Target, the AsnC/Lrp ligand binding domain-containing transcription regulator from Candidatus Bathyarchaeota: MVENSIFSEKRQQLIQKVKFCHGNHDGLEKLALLAYVLITVQSGSEREFLKQISKFDEVVEANLVIGENDIVIKIDVKDIAQMDQFLTDKLRVLPDVFLTTTMIITEQIKPKKA

Starting binder, a 125-residue nanobody: DVQLVESGGGLVQPGGSLRLSCAASGRTSDIRLTGWFRQAPGKAREFVVAISRSGSTQDAVSLEGRFTISRDNAKNTVYLQINSLRPEDTAVYYCASAKKYYPFGPPEEEDFDYWGQGTLVTVSS

Predicted starting complex, target first:
Amino acid sequence: MVENSIFSEKRQQLIQKVKFCHGNHDGLEKLALLAYVLITVQSGSEREFLKQISKFDEVVEANLVIGENDIVIKIDVKDIAQMDQFLTDKLRVLPDVFLTTTMIITEQIKPKKA
Amino acid sequence: DVQLVESGGGLVQPGGSLRLSCAASGRTSDIRLTGWFRQAPGKAREFVVAISRSGSTQDAVSLEGRFTISRDNAKNTVYLQINSLRPEDTAVYYCASAKKYYPFGPPEEEDFDYWGQGTLVTVSS
């Protein structure tokens, strides 16, 4: 368990179960957690924020969106500790962040290549 | 453009260990995933292991955890530690890297944009 995590102990146990269930499914042993993070920033700072967030190793996709949130990112981390560190030490310390919502990905379907 | 150079191959005895290195140069900031493939004589090239920029990993289950990947971002180098070497591990080992990483299923050769020339590992009795 990650002490002082933004995730409750019950939620952390569910996240660990997701990692365990993916271990041997595709003939792979995986050490990875994936998540979407929905982000609301100060009006007018969206493009500068996008530039800043895109430099992090954990961020594999970042998009400006129109809706209740301003930016959606997809992150790839190895465990809960890295996810908490990214969210608290890298994301939420950026200027102009008002709200973040994290959604852990539990299952993926491989898309066909273009 | 990105260049990948493998090193560390050689002749080893069964039960031994070996560490392969993959040094990247050029536009290395574009790389999202680095991995290792291997090709034994007369066989198709197969996926071994990969590591993302954030340190997440994917290992082929058939290798029973004997292959450990790690990275040194300061040196733009990825390492493959091979333990408990067996004669069937004899192969040319290739480093490969990709600009895009969608963590779905087993990585396929077509997913990788850059390839090294390979380094030979021979395991003899």

The site lies mostly on target strands and neighbouring loops. Binder T57, D59 and V61 pair backbone to backbone with target L31, E29 and G27. CDR2 also faces the acidic target residues D57, E58 and D76, while CDR3 reaches target L34 and the loop from Q108 to P111. Numbering is sequential along each chain, not an antibody scheme. All structures and outcomes here are model predictions, and none has been measured.

Trial 1 makes two CDR3 edits, Y to F at position 101 and G to Y at position 105. Y101 rests against target D76, and G105 only grazes target D26, L28 and K30. Predicted call: greatly enhances binding. The pose shifts, F101 lies against target A32 and D76, and Y105 leans on target K110 while hydrogen bonding to the backbone of Q108 and K110. Binder R32 gains a salt bridge to target D76. Anchoring the target loop may help, though neither edit is isolated. Both enter the working design.

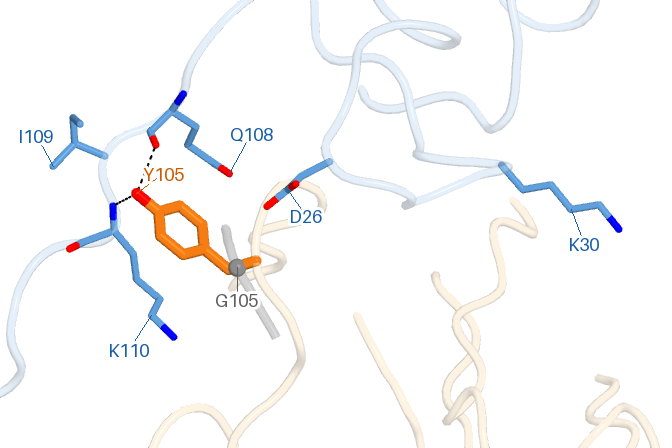
G to Y at position 105, with the old residue gray, the new side chain orange and target D26, K30 and Q108 to K110 blue. Only one of the repeated predictions is pictured each time, with dashes for its possible hydrogen bonds; only those that persist from model to model count as bonds in the text.

Trial 2 is F to M at position 104, where the ring lies along target I105 to Q108. The variant loses predicted affinity and is set aside. Methionine reaches the same residues, so the contacts alone do not explain the drop. A flat, rigid ring may fit this stretch better than a flexible chain.

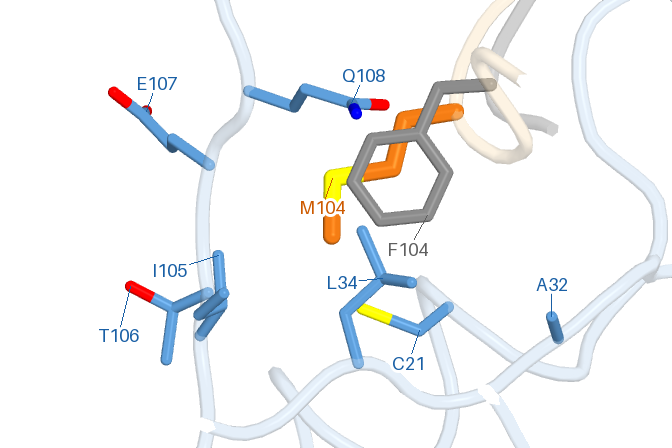
F to M at position 104, beside target C21, L34 and I105 to Q108.

Trial 3 combines Y to L at position 102 with F to Y at position 104. Y102 covers target Q108, K110 and P111, and F104 lines target I105 to Q108. Were the binder to take on both, the modelled result would be weaker binding, so neither stays. In a shifted pose, L102 has no lasting contact, Y104 just brushes target Q108, and binder R32 loses its salt bridge. Loss of aromatic packing along the loop is a plausible cause, with either edit possibly contributing.

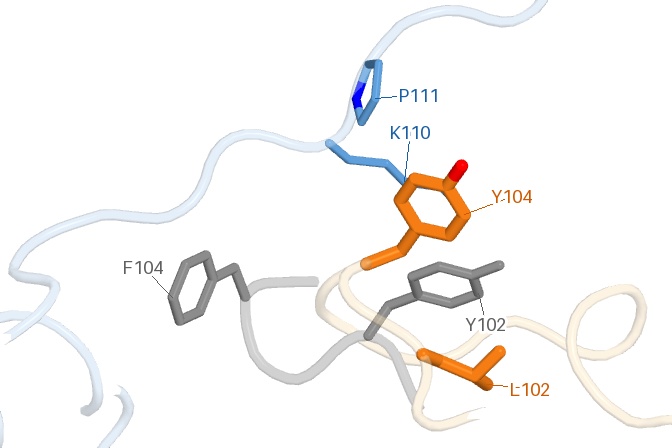
Y to L at position 102 and F to Y at position 104 near target K110 and P111, with the old binder laid onto the new pose.

Trial 4 is Y to M at position 105. The tyrosine touches target K110 and hydrogen bonds to the backbone of Q108 and K110. In predicted binding, the variant falls far below the working design. M105 lies against target I109 and K110 without those bonds, and binder E108 loses its salt bridge to K110. This position may prefer a side chain with a polar end.

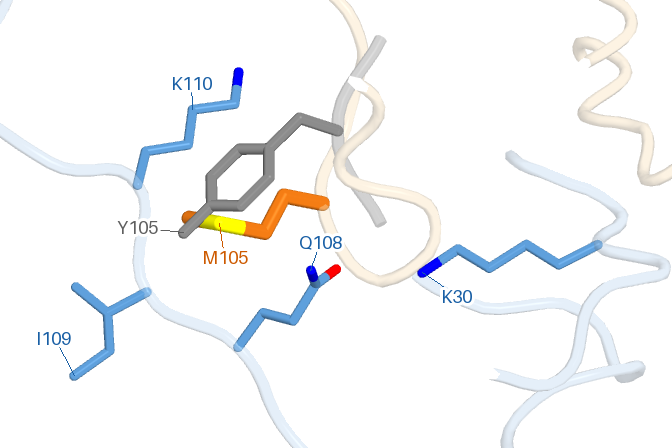
Y to M at position 105, with target K30 and Q108 to K110.

Trial 5 pairs R to Y at position 53, in CDR2, with E to W at position 108, in CDR3. The old residues form salt bridges with target D57 and K110, respectively. Direction of computed binding: steeply downward. The variant has no reliable placement on the target. Trading complementary charges for bulky rings may be responsible, but the edits cannot be separated.

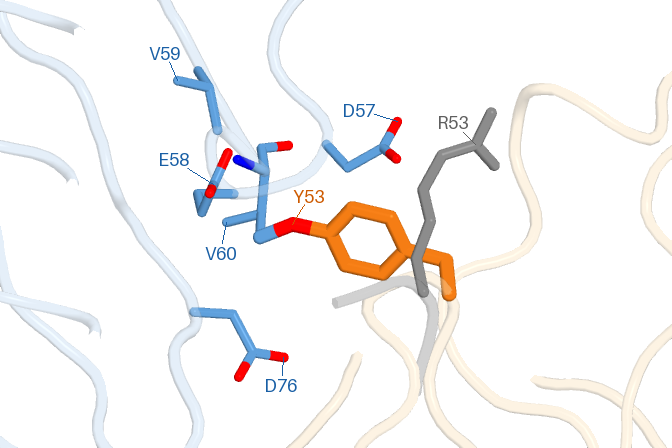
R to Y at position 53, with target D57 to V60 and D76.

Trial 6 is Q to I at position 58, a CDR2 residue with no persistent target contact. The edit is expected to raise affinity, and it joins the working design. I58 settles against target L28 and K30. Binder F47 returns to L28, and binder S52 and S56 regain hydrogen bonds to target D76. Isoleucine favors strand geometry and probably supports the backbone pairing while covering the leucine and the lysine's nonpolar stem.

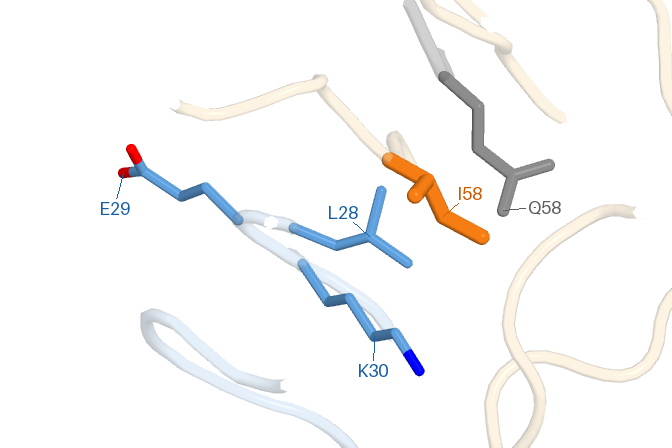
Q to I at position 58, with target L28, E29 and K30.

Trial 7 makes S to N at position 56 and Y to E at position 102. S56 touches target A32 and hydrogen bonds to D76 and the backbone of V77 and K78, while Y102 covers target Q108, K110 and P111. Predicted call: sharply reduces binding. No dependable pose emerges. Crowding at the serine's site or loss of the ring could each contribute.

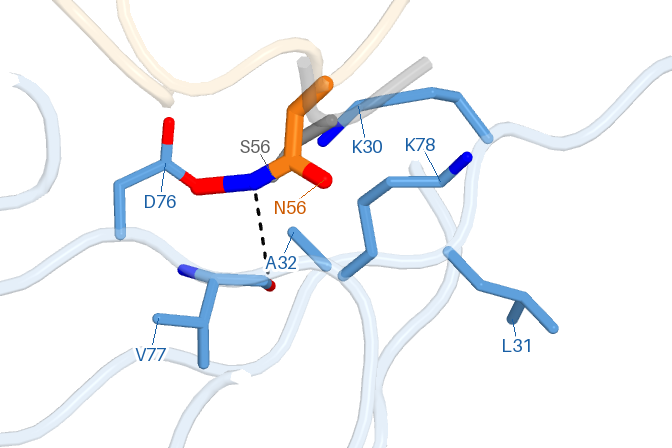
S to N at position 56, with target K30 to A32 and D76 to K78.

Trial 8 makes F to N at position 101 and P to F at position 103. F101 touches target A32 and D76. P103 touches target A32 and L34, and its backbone hydrogen bonds to K30. The variant loses a great deal of predicted affinity. N101 hydrogen bonds to target D76, F103 contacts A32 and D76 but not L34, and binder Y102 comes away from target Q108 and K110. Together the edits seem to disturb how CDR3 sits.

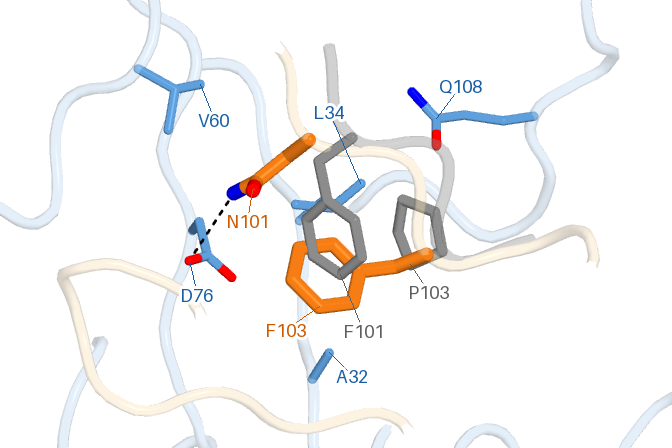
F to N at position 101 and P to F at position 103, with target A32, L34, V60, D76 and Q108.

Trial 9 is K to M at position 100, a CDR3 residue that holds no regular contact with the target. Were the binder to adopt it, predicted binding would be about the same, and the lysine stays. M100 does not engage the target either, which probably explains why losing the charge matters little.

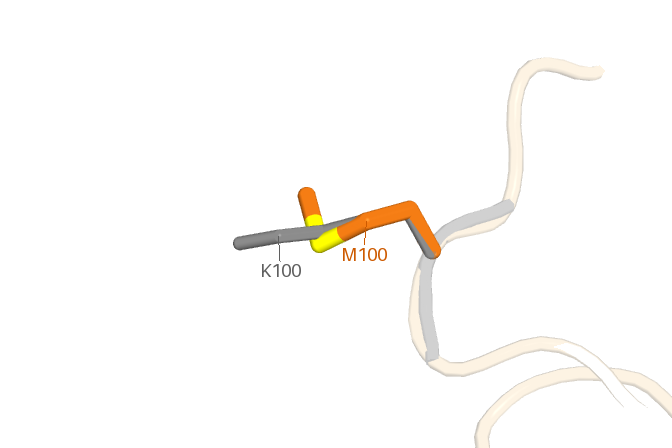
K to M at position 100, with no target residue close enough to draw.

Trial 10 is P to V at position 103, where proline sits on target A32 and L34. The variant's modelled binding underperforms the working design. Valine keeps these contacts and adds a backbone hydrogen bond to target Q108, but binder Y102 loses its packing there. Proline's restricted backbone may hold the neighbouring rings in place.

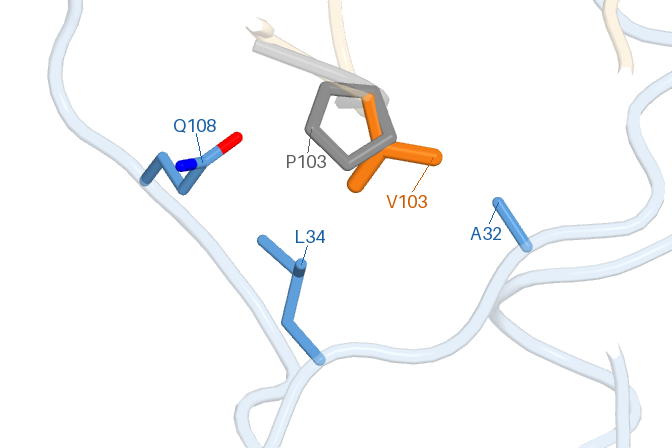
P to V at position 103, with target A32, L34 and Q108.

Trial 11 combines F to Y at position 104 with Y to D at position 105. F104 touches target C21, L34 and I105 to Q108, while Y105 lies along target Q108 to K110 and bonds to that backbone. Direction of predicted binding: essentially none, so the working design stands. Y104 adds hydrogen bonds to the backbone of target L34 and I105, whereas D105 keeps only packing against K110. A gain at one position may offset a loss at the other.

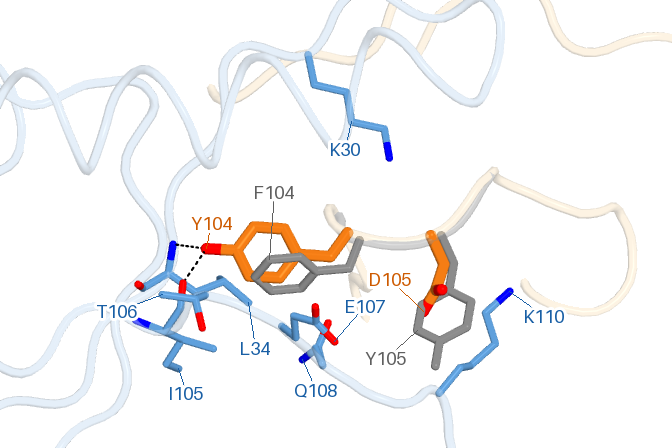
F to Y at position 104 and Y to D at position 105, with target L34, I105 to Q108 and K110.

Trial 12 is S to Y at position 54. This CDR2 serine fits against target E58 and D76, hydrogen bonding to D76 and, through its backbone, to Q82. The edit is expected to lower affinity severely. The variant finds no convincing pose, and the likely reason is that a large ring has no room here.

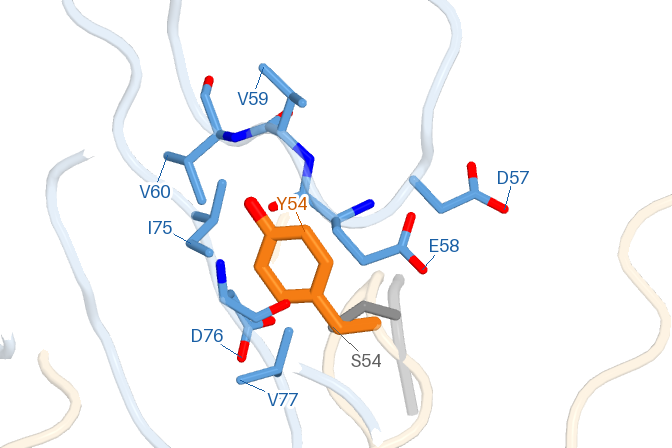
S to Y at position 54, laid onto the earlier design's pose, with target D57 to V60 and I75 to V77.

Trial 13 is I to W at position 58, where isoleucine covers target L28 and K30. Predicted call: greatly reduces binding. Tryptophan keeps those contacts, reaches target L31 and hydrogen bonds to the K30 backbone, but binder D59 now sits close to target E29. Repulsion between these acids, or strain from the larger ring, may outweigh the added contact.

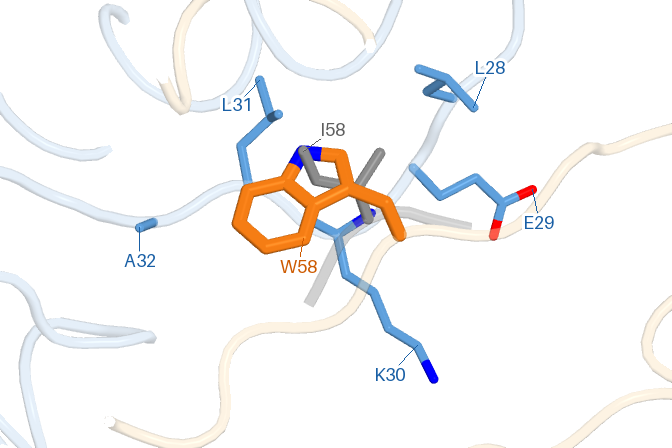
I to W at position 58, with target L28 to A32.

Trial 14 is Y to H at position 102, the ring over target Q108, K110 and P111. The variant suffers a large loss of computed affinity. Histidine merely skims Q108, and hydrogen bonds disappear from binder Y105 to target Q108 and from binder E110 to target K113. The smaller, more polar ring apparently cannot support this part of the interface.

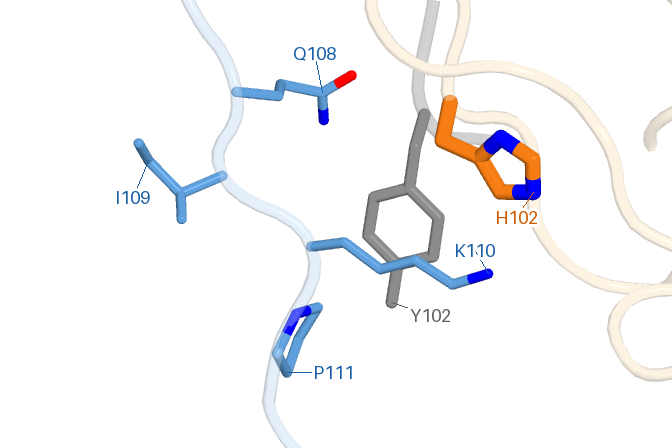
Y to H at position 102, with target Q108 to P111.

Trial 15 is E to R at position 110, a CDR3 residue whose backbone hydrogen bonds to target K113. Were the binder to take this on, the expected result would be little change in binding, and the glutamate stays. Arginine makes the same backbone bond, which presumably does not depend on side-chain charge.

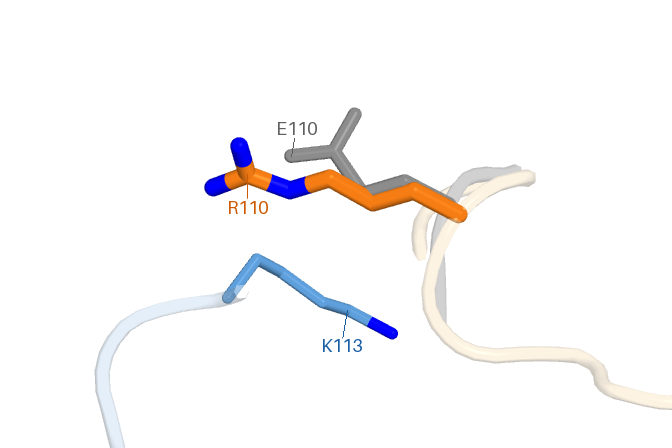
E to R at position 110, with target K113.

Trial 16 makes S to P at position 52 and I to L at position 58. S52 hydrogen bonds to target D76, and I58 rests on target L28 and K30. Predicted binding falls far short of the working design, with no trustworthy pose to inspect. Proline removes a hydroxyl and could distort CDR2, but leucine's share is unknown.

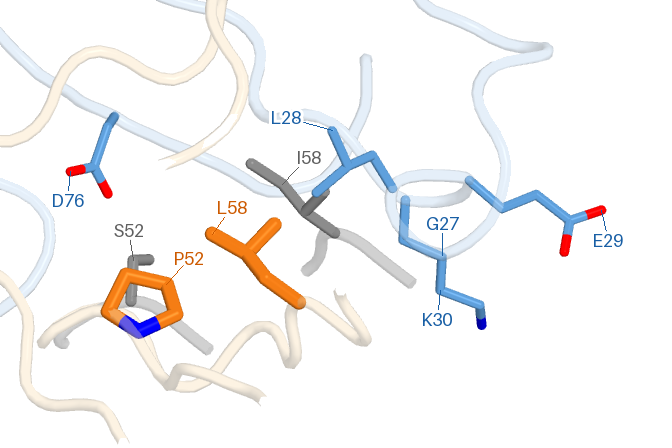
S to P at position 52 and I to L at position 58, with target G27 to K30 and D76.

Trial 17 is T to D at position 57, which pairs backbone to backbone with target L31. Direction of modelled binding: roughly level, and the edit is not kept. The aspartate has no stable contact, but binder I58 and P103 now touch L31, with P103 bonding to its backbone. These contacts may compensate.

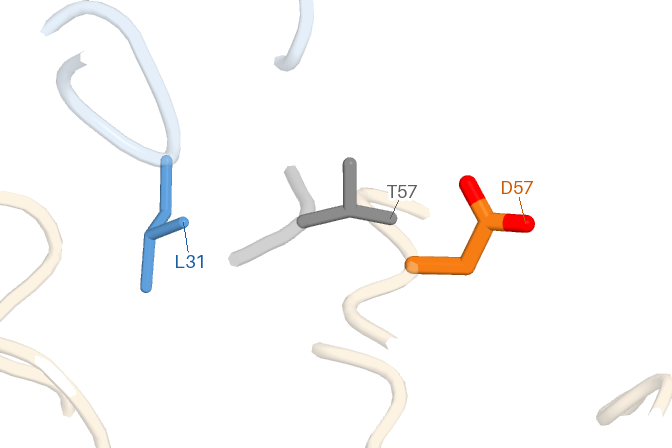
T to D at position 57, with target L31.

Trial 18 is S to G at position 54, where serine touches target E58 and hydrogen bonds to D76 and Q82. The edit is expected to raise affinity and is carried into the working design. Glycine bonds to D76 and Q82 through its backbone. Binder N73 gains packing against target D57, and binder D113 a salt bridge to target K113. Glycine's small size and backbone freedom may let the turn seat more comfortably.

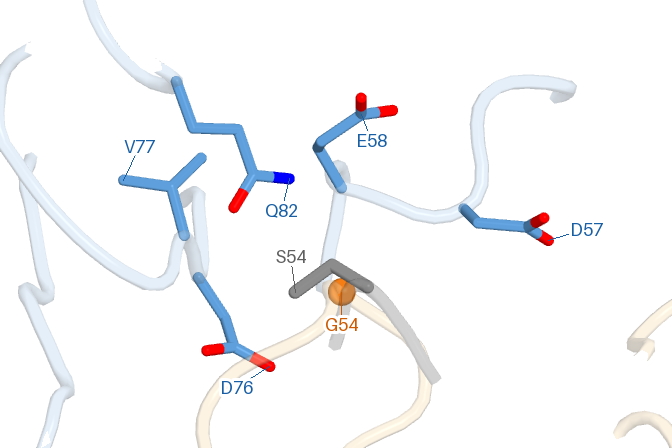
S to G at position 54, with target D57, E58, D76, V77 and Q82.

Trial 19 is R to K at position 32, in CDR1. The arginine forms a salt bridge with target D76, touches V60 and hydrogen bonds to the backbone of D57 and V59. Predicted call: reduces binding. Lysine retains only the V60 contact, suggesting that the position needs arginine's broad hydrogen-bonding group as well as its charge.

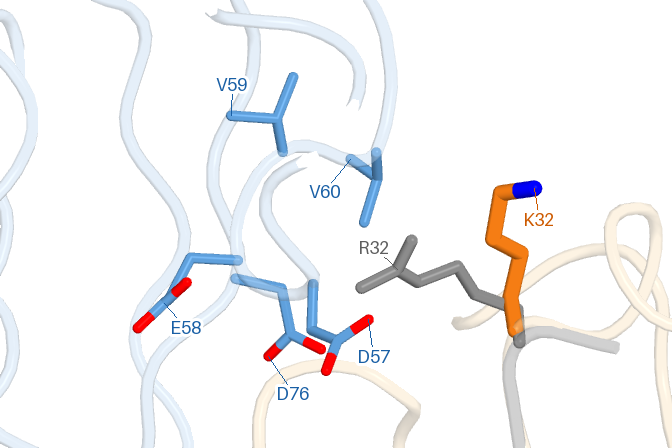
R to K at position 32, with target D57 to V60 and D76.

The best design carries Y to F at position 101, G to Y at position 105, Q to I at position 58 and S to G at position 54. It is predicted to bind far better than the start, with a confidently modelled interface.

Final sequence: DVQLVESGGGLVQPGGSLRLSCAASGRTSDIRLTGWFRQAPGKAREFVVAISRGGSTIDAVSLEGRFTISRDNAKNTVYLQINSLRPEDTAVYYCASAKKFYPFYPPEEEDFDYWGQGTLVTVSS

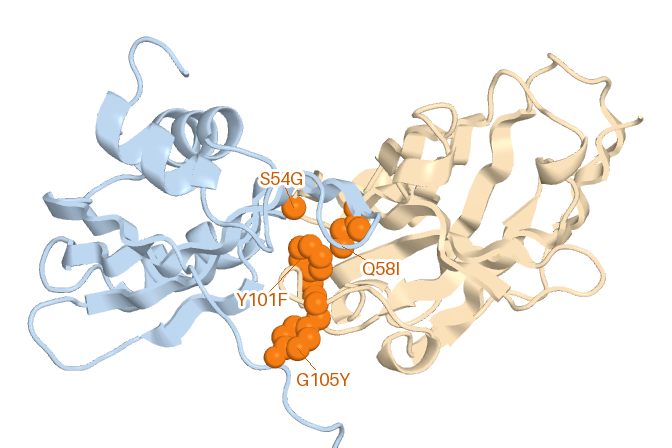
The whole final complex, with the target pale blue, the binder pale orange and side chains that differ from the start as orange spheres.

Around target D57 and D76, the predictions favor arginines at binder positions 32 and 53 and a compact CDR2 turn of S52, G54 and S56, although 52, 53 and 56 are tested only in paired edits. Along target G27 to L31, they favor backbone pairing supported by a medium-sized nonpolar side chain, isoleucine, at binder position 58.

In CDR3 they favor proline at 103 against target A32 and L34, with tyrosine at 102 and an aromatic ring at 104 along the target loop from I105 to P111. Binder F101 and Y105 are favored as a pair, though aspartate at 105 is tolerated alongside tyrosine at 104. Binder positions 57, 100 and 110 accept the edits tried. The predictions argue against bulky rings at 54 or 58, methionine at 104 or 105, and even the mild-looking substitutions of lysine at 32 and histidine at 102.